# Tuning a minibinder against an archaeal DsrE family protein

The binder covers a mostly helical face of a DsrE family protein from a Euryarchaeota archaeon, where exposed hydrophobic side chains lie between arginines and beside the edge of a sheet. All structures and binding effects here come from prediction, with nothing measured.

Target sequence: MAKALFLILTGKENAARADLGLISASRSVERKRYDDLKVVFFGASEEYITELSGPALDAFKILYNAGAVDSACIAVAERLGKKEKLESMGIKLLPSGERIAHYVNDGYQVISF

Starting binder, 66 residues: SSARFEELRQLLRENPQFAEDFQYLAEQMEKSGGKFPAKDGQYDEAFQREFQELAREFQEELRRQQ

Predicted complex (target, then binder):
Amino acid sequence: MAKALFLILTGKENAARADLGLISASRSVERKRYDDLKVVFFGASEEYITELSGPALDAFKILYNAGAVDSACIAVAERLGKKEKLESMGIKLLPSGERIAHYVNDGYQVISF
Amino acid sequence: SSARFEELRQLLRENPQFAEDFQYLAEQMEKSGGKFPAKDGQYDEAFQREFQELAREFQEELRRQQ
């Protein structure tokens, strides 16, 4: 089976797409659809995930507890003023360009939301 | 519908593997009374109506393919 990197870019400006990404990632982990699944938040999603509720929040918790949440982009988090909030949620802040390259070089297929 | 829903519709058509996940999301929205769960009060009624229309459209499309 393939390895997947779920790259979640969108936030409240496209919340249905962001929620689908979170839901699909969490269901993929639970159903073992991939040999490995990692999530990187990069962009408007970094503010959006600080405001989750309902099924989207449940999906995020599944991903976090499974160790699937790799990181959010440190530069974007600083620009949005969300660095401390994301860190308090346990999310690593890393350079997303480097994380994406790491997974691509390790054979992950990228699926963006 | 909005530009963001056009992209979501295209995503679902090009990636049928997400169809079940989208239906699950739509079911969760129905159980919560039709409210979008990400942020209460930040989404107007037009956004919520358009989402429910997309979910119905997609369900009808899947039913017609059977």

Each candidate carries substitutions in the template, meaning the best binder so far, and is compared with it.

## The second helix and the long loop

The first candidate combines Glu20 to Arg with Tyr24 to His, and predicted affinity falls sharply. In the binder's second helix, Glu20 forms salt bridges with target Arg27 and Arg31, while Tyr24 rests on target Ile23 and Arg27. The variant has no reliable docking arrangement. Charge repulsion is a plausible cause, though the histidine may contribute.

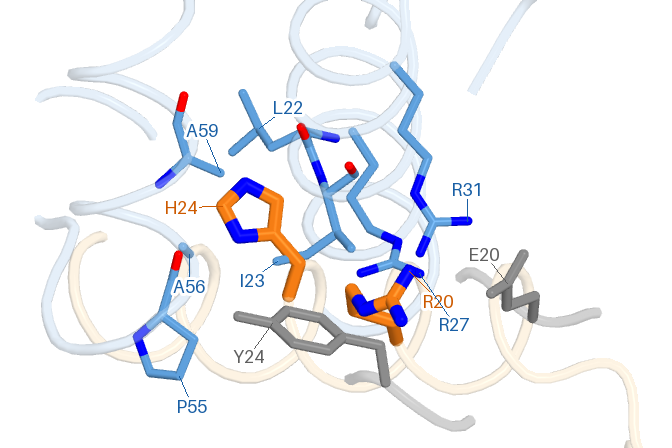
Glu20 to Arg and Tyr24 to His, overlaid on the earlier pose near target Ile23, Arg27 and Arg31, with old side chains gray, new ones orange and target residues blue. Each close-up shows one of several predicted models, with close polar atoms joined by dashes; the description keeps to bonds found in a majority of the models.

With Ala38 to Pro in the long loop, predicted affinity rises. Neither residue makes much contact, but binder Glu7 gains a hydrogen bond to target Asn14, and binder Leu8 and Pro37 settle against target Arg17 and Tyr48 respectively. Proline may help by restricting the loop's shape. This becomes the template.

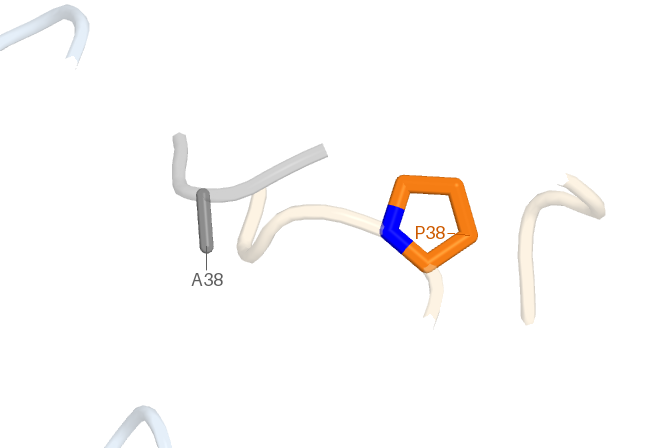
Ala38 to Pro, with the old binder overlaid on the new pose and no target residue near enough to draw.

## Around the sheet edge

Predicted affinity drops steeply for Leu11 to Ala with Phe18 to His. Leu11, in the first helix, lies against target Arg17 and Phe113, and alanine hardly reaches Arg17. His18 hydrogen-bonds to target Ser24 and keeps Phe113 but loses Ile111, and the binder shifts. Together they probably strip too much hydrophobic cover from this patch.

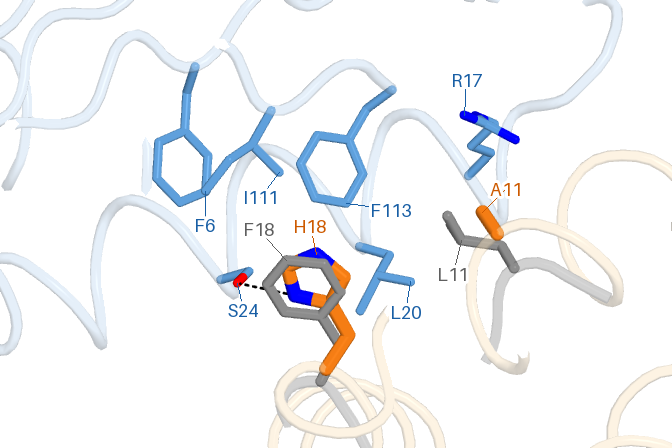
Leu11 to Ala and Phe18 to His near target Arg17, Ser24, Ile111 and Phe113.

Phe18 to Tyr with Glu20 to Gln leaves predicted affinity about level. Tyrosine preserves the packing on target Ser24, Ile111 and Phe113. Glu20 only grazes the arginines in this template, so removing its charge may cost little.

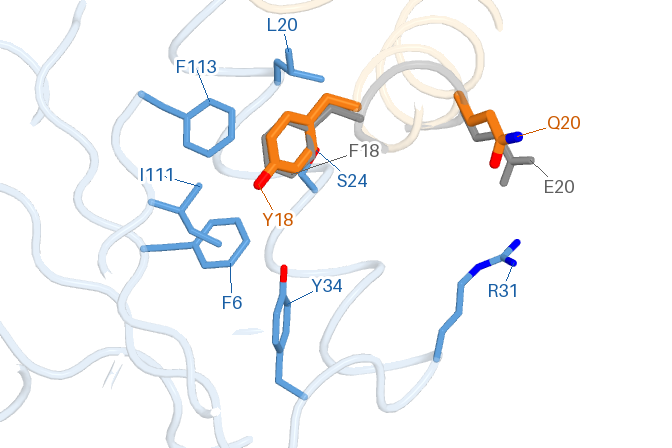
Phe18 to Tyr and Glu20 to Gln near target Ser24, Arg31, Ile111 and Phe113.

## The central face and its margins

Pairing Phe22 to Leu with Leu62 to Ala raises predicted affinity. Leu22 makes less contact with target Leu20 than phenylalanine does, and position 62, in the third helix, has no lasting target contact either way. Binder Phe36 moves from target Ala15 to Pro55 and Ala56, suggesting an indirect benefit. Both substitutions enter the template.

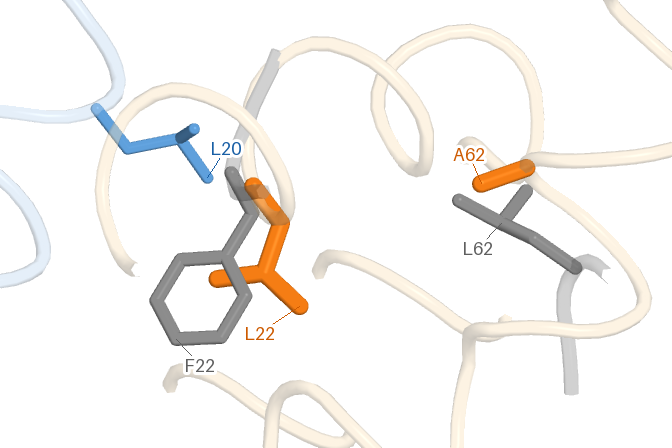
Phe22 to Leu and Leu62 to Ala, with target Leu20.

For Gln17 to Ala with Ala62 to Leu, predicted affinity falls. Position 17 is marginal before and after, and Leu62 still finds no stable partner on the target. Binder Leu8 loses target Ala16, but the contacts offer no clear explanation.

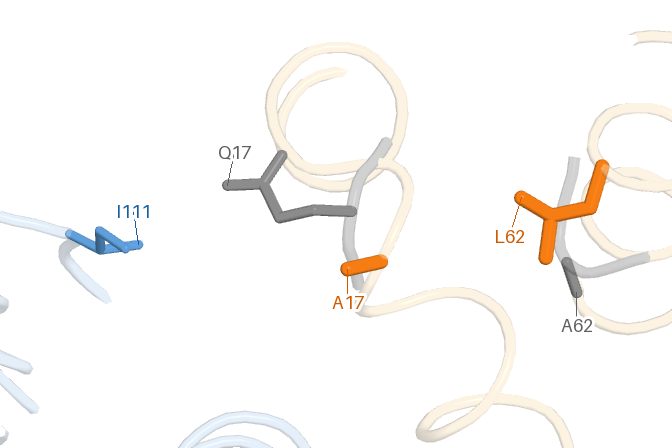
Gln17 to Ala and Ala62 to Leu, with target Ile111.

Asn15 to His with Lys39 to Pro, both in loops, lowers predicted affinity. Histidine packs more closely on target Ile111, but proline gives up the lysine's contact with target Glu51, and binder Glu20 loses its salt bridge to target Arg27. These losses may outweigh the gain.

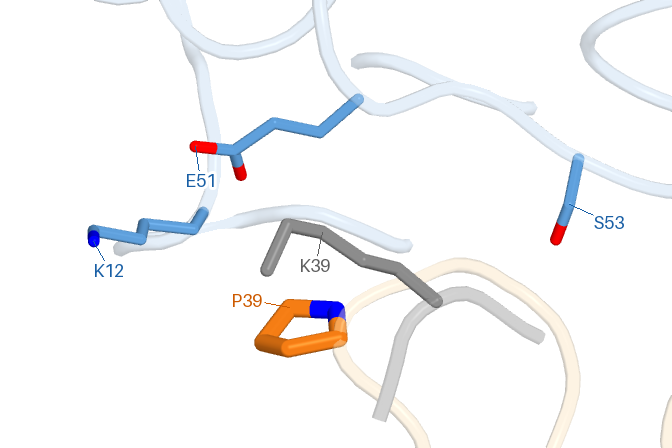
Lys39 to Pro near target Lys12, Glu51 and Ser53.

Predicted affinity climbs with Leu25 to Met and Pro37 to Gly. Leucine covers target Asp19 and Leu20, and the longer, flexible methionine adds Ala16 and Ile23. Position 37 remains peripheral, while binder Gln42 and Tyr43 gain hydrogen bonds to the target backbone at Lys12 and Ala15 respectively. Broader packing, a more adaptable loop or both could be responsible. The pair is carried forward.

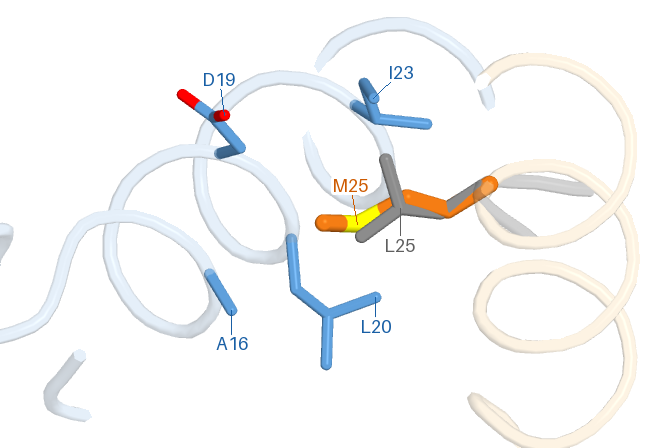
Leu25 to Met against target Ala16, Asp19, Leu20 and Ile23.

Tyr24 to Asp makes little difference to predicted affinity. The ring's packing on target Ile23 disappears, but aspartate forms a salt bridge with target Arg27, apparently an even trade. The template keeps tyrosine.

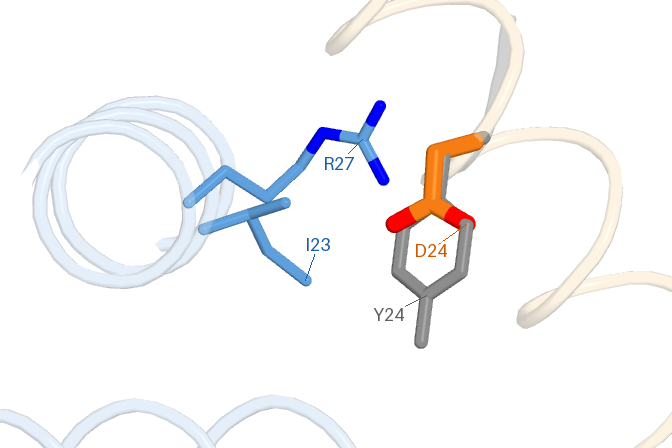
Tyr24 to Asp beside target Ile23 and Arg27.

When Leu8 to Val joins Gln28 to Phe, predicted affinity declines. Both keep their target partners, Arg17 and Pro55 respectively, although binder Phe36 loses target Asp19. The shorter valine or bulkier phenylalanine may fit less well, but the contacts cannot say which.

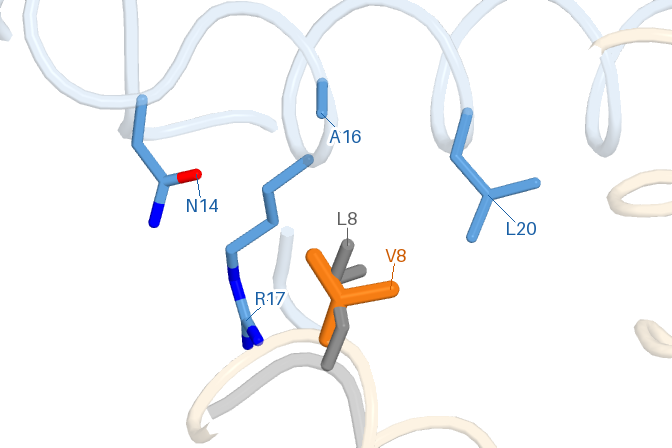
Leu8 to Val near target Asn14, Ala16, Arg17 and Leu20.

Predicted affinity holds steady for Met25 to Leu with Phe47 to Tyr. Leucine retains target Asp19, Leu20 and Ile23 but leaves Ala16, which binder Tyr47 still covers and binder Phe51 now reaches. Methionine therefore seems dispensable, at least in this combination.

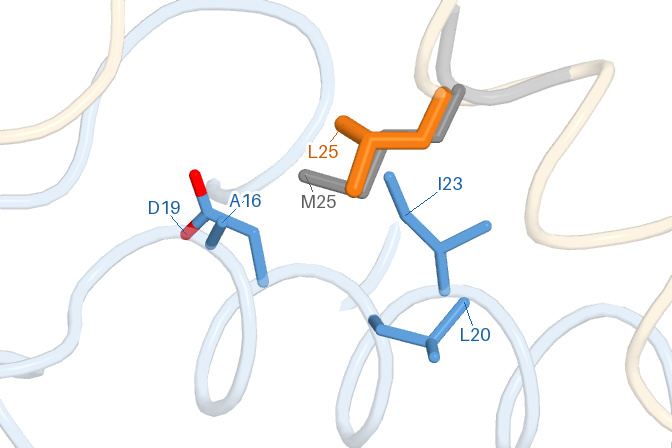
Met25 to Leu against target Ala16, Asp19, Leu20 and Ile23.

Gln17 to Ile with Glu20 to Asp also leaves predicted affinity essentially unchanged. Isoleucine gains packing on target Arg33, and the acid switches its salt bridges from target Arg31 and Arg33 to Arg27 and Arg31. These flexible arginines appear to accept either side chain length.

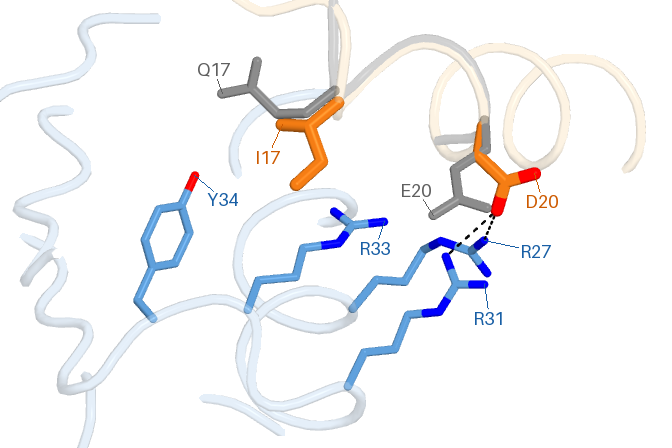
Gln17 to Ile and Glu20 to Asp near target Arg27, Arg31, Arg33 and Tyr34.

Combining Leu22 to Phe with Pro38 to Val sends predicted affinity far down. Phe22 only brushes target Leu20, where leucine packs. Val38 leaves target Ala15 for Tyr48 and a backbone hydrogen bond to Ser53, while binder Met25 loses target Ile23 and binder Tyr43 loses its packing on target Ala16. The new loop contacts seem to come at the center's expense.

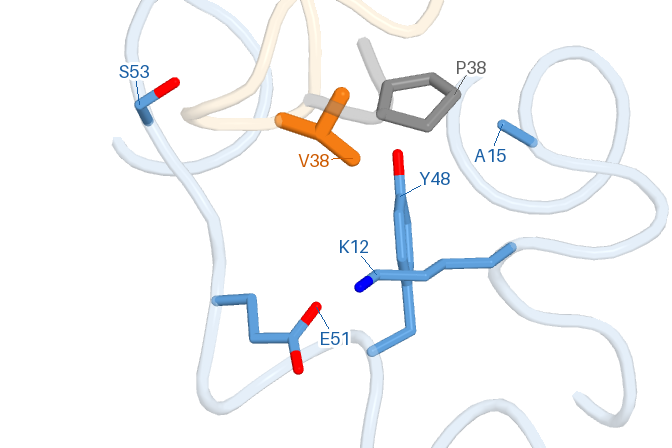
Pro38 to Val near target Ala15, Tyr48 and Ser53.

Leu22 to Phe with Tyr24 to Glu likewise brings a large fall in predicted affinity. Phe22 does pack on target Leu20 here, but binder Glu7 and Leu8 lose their contacts with target Arg17. Glu24 gives up target Ile23 and touches Arg27 without a salt bridge. Since aspartate is tolerated at 24 and Phe22 recurs in steep falls, the phenylalanine is the likelier cause, though it is never tested alone.

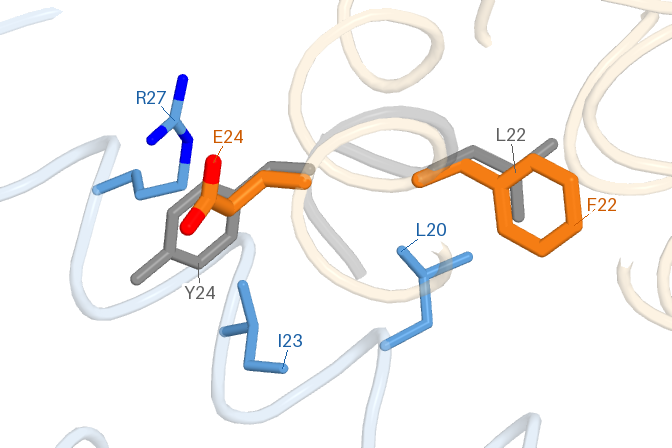
Leu22 to Phe and Tyr24 to Glu near target Leu20, Ile23 and Arg27.

## The first helix and neighboring loops

Predicted affinity falls heavily with Leu8 to Ala and Lys39 to Glu. Alanine is too short to rest properly on target Arg17. Lys39 lightly touches target Glu51, whereas glutamate has no lasting contact and may be repelled. Either could matter, as the earlier candidates that shorten Leu8 or replace Lys39 also lose ground.

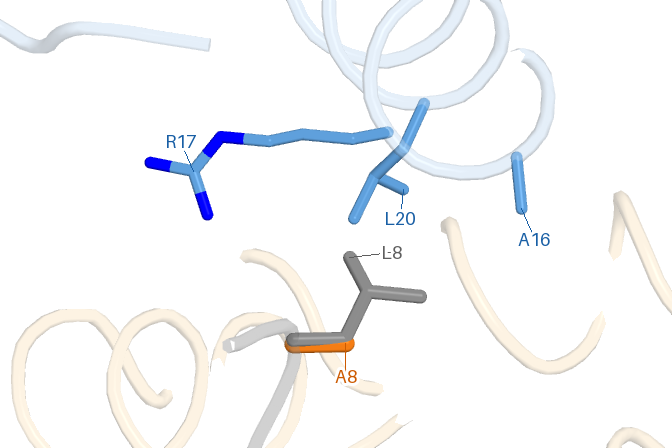
Leu8 to Ala near target Ala16, Arg17 and Leu20.

Asn15 to Leu with Tyr43 to Trp cuts predicted affinity sharply. Position 15 only skims target Ile111 either way. Tyr43 hydrogen-bonds to target Asp19 and the backbone of Ala15 and Ala16, and tryptophan keeps the packing but none of these bonds. Binder Gln42 and Phe47 also lose their target contacts. The missing hydroxyl is a likely cause, though Leu15 may share responsibility.

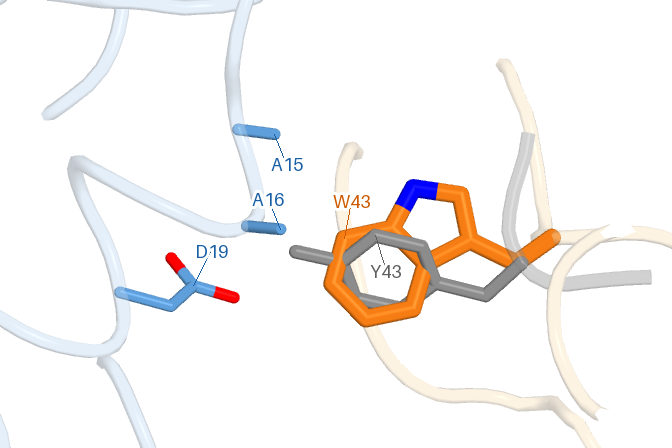
Tyr43 to Trp against target Ala15, Ala16 and Asp19.

With Leu11 to Ile and Leu12 to Val, predicted affinity scarcely moves. Isoleucine maintains the packing on target Arg17 and Phe113, and position 12 stays at the fringe of target Leu20. Similar hydrophobic bulk seems sufficient at 11.

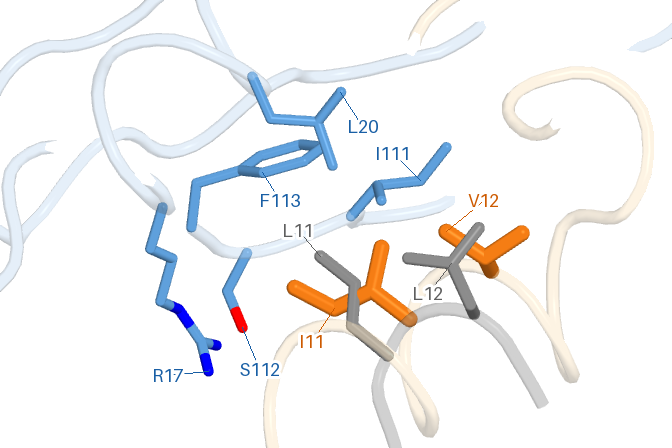
Leu11 to Ile and Leu12 to Val near target Arg17, Leu20 and Phe113.

## What the target wants

The best design carries Phe22 to Leu, Leu25 to Met, Pro37 to Gly, Ala38 to Pro and Leu62 to Ala. Its predicted affinity is far above the starting binder's, and its interface is modelled with confidence.

Final binder: SSARFEELRQLLRENPQFAEDLQYMAEQMEKSGGKFGPKDGQYDEAFQREFQELAREFQEEARRQQ

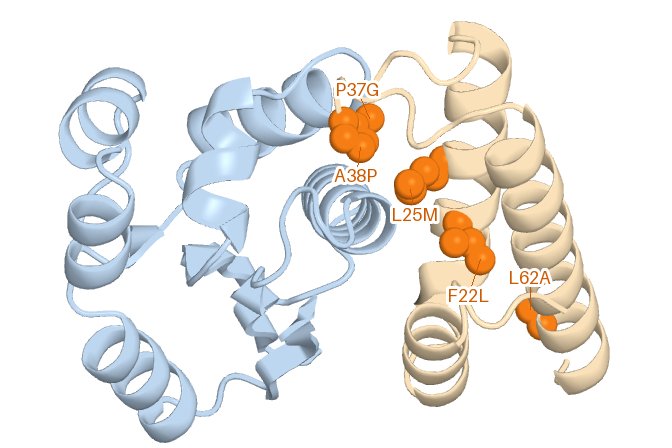
The final complex, with the target pale blue, the binder pale orange and side chains that differ from the start as orange spheres.

The predictions favor a hydrophobic center: leucine at binder position 8 against target Arg17, leucine or isoleucine at 11 and phenylalanine or tyrosine at 18 over target Phe113, and leucine at 22 with methionine or leucine at 25 over target Leu20.

Beside the target's arginines, the favored design retains Asp21, which is never varied. Binder position 20 accepts glutamate, aspartate or glutamine, and 24 accepts tyrosine or aspartate. In the binder's loop, the predictions favor Pro38 and a Tyr43 that hydrogen-bonds around target Ala15, Ala16 and Asp19.

They argue against positive charge at binder position 20, shrinking 8 or 11, histidine at 18, phenylalanine at 22, tryptophan at 43, and replacing Asn15 or Lys39. Those warnings all rest on paired substitutions, so each individual effect remains an inference.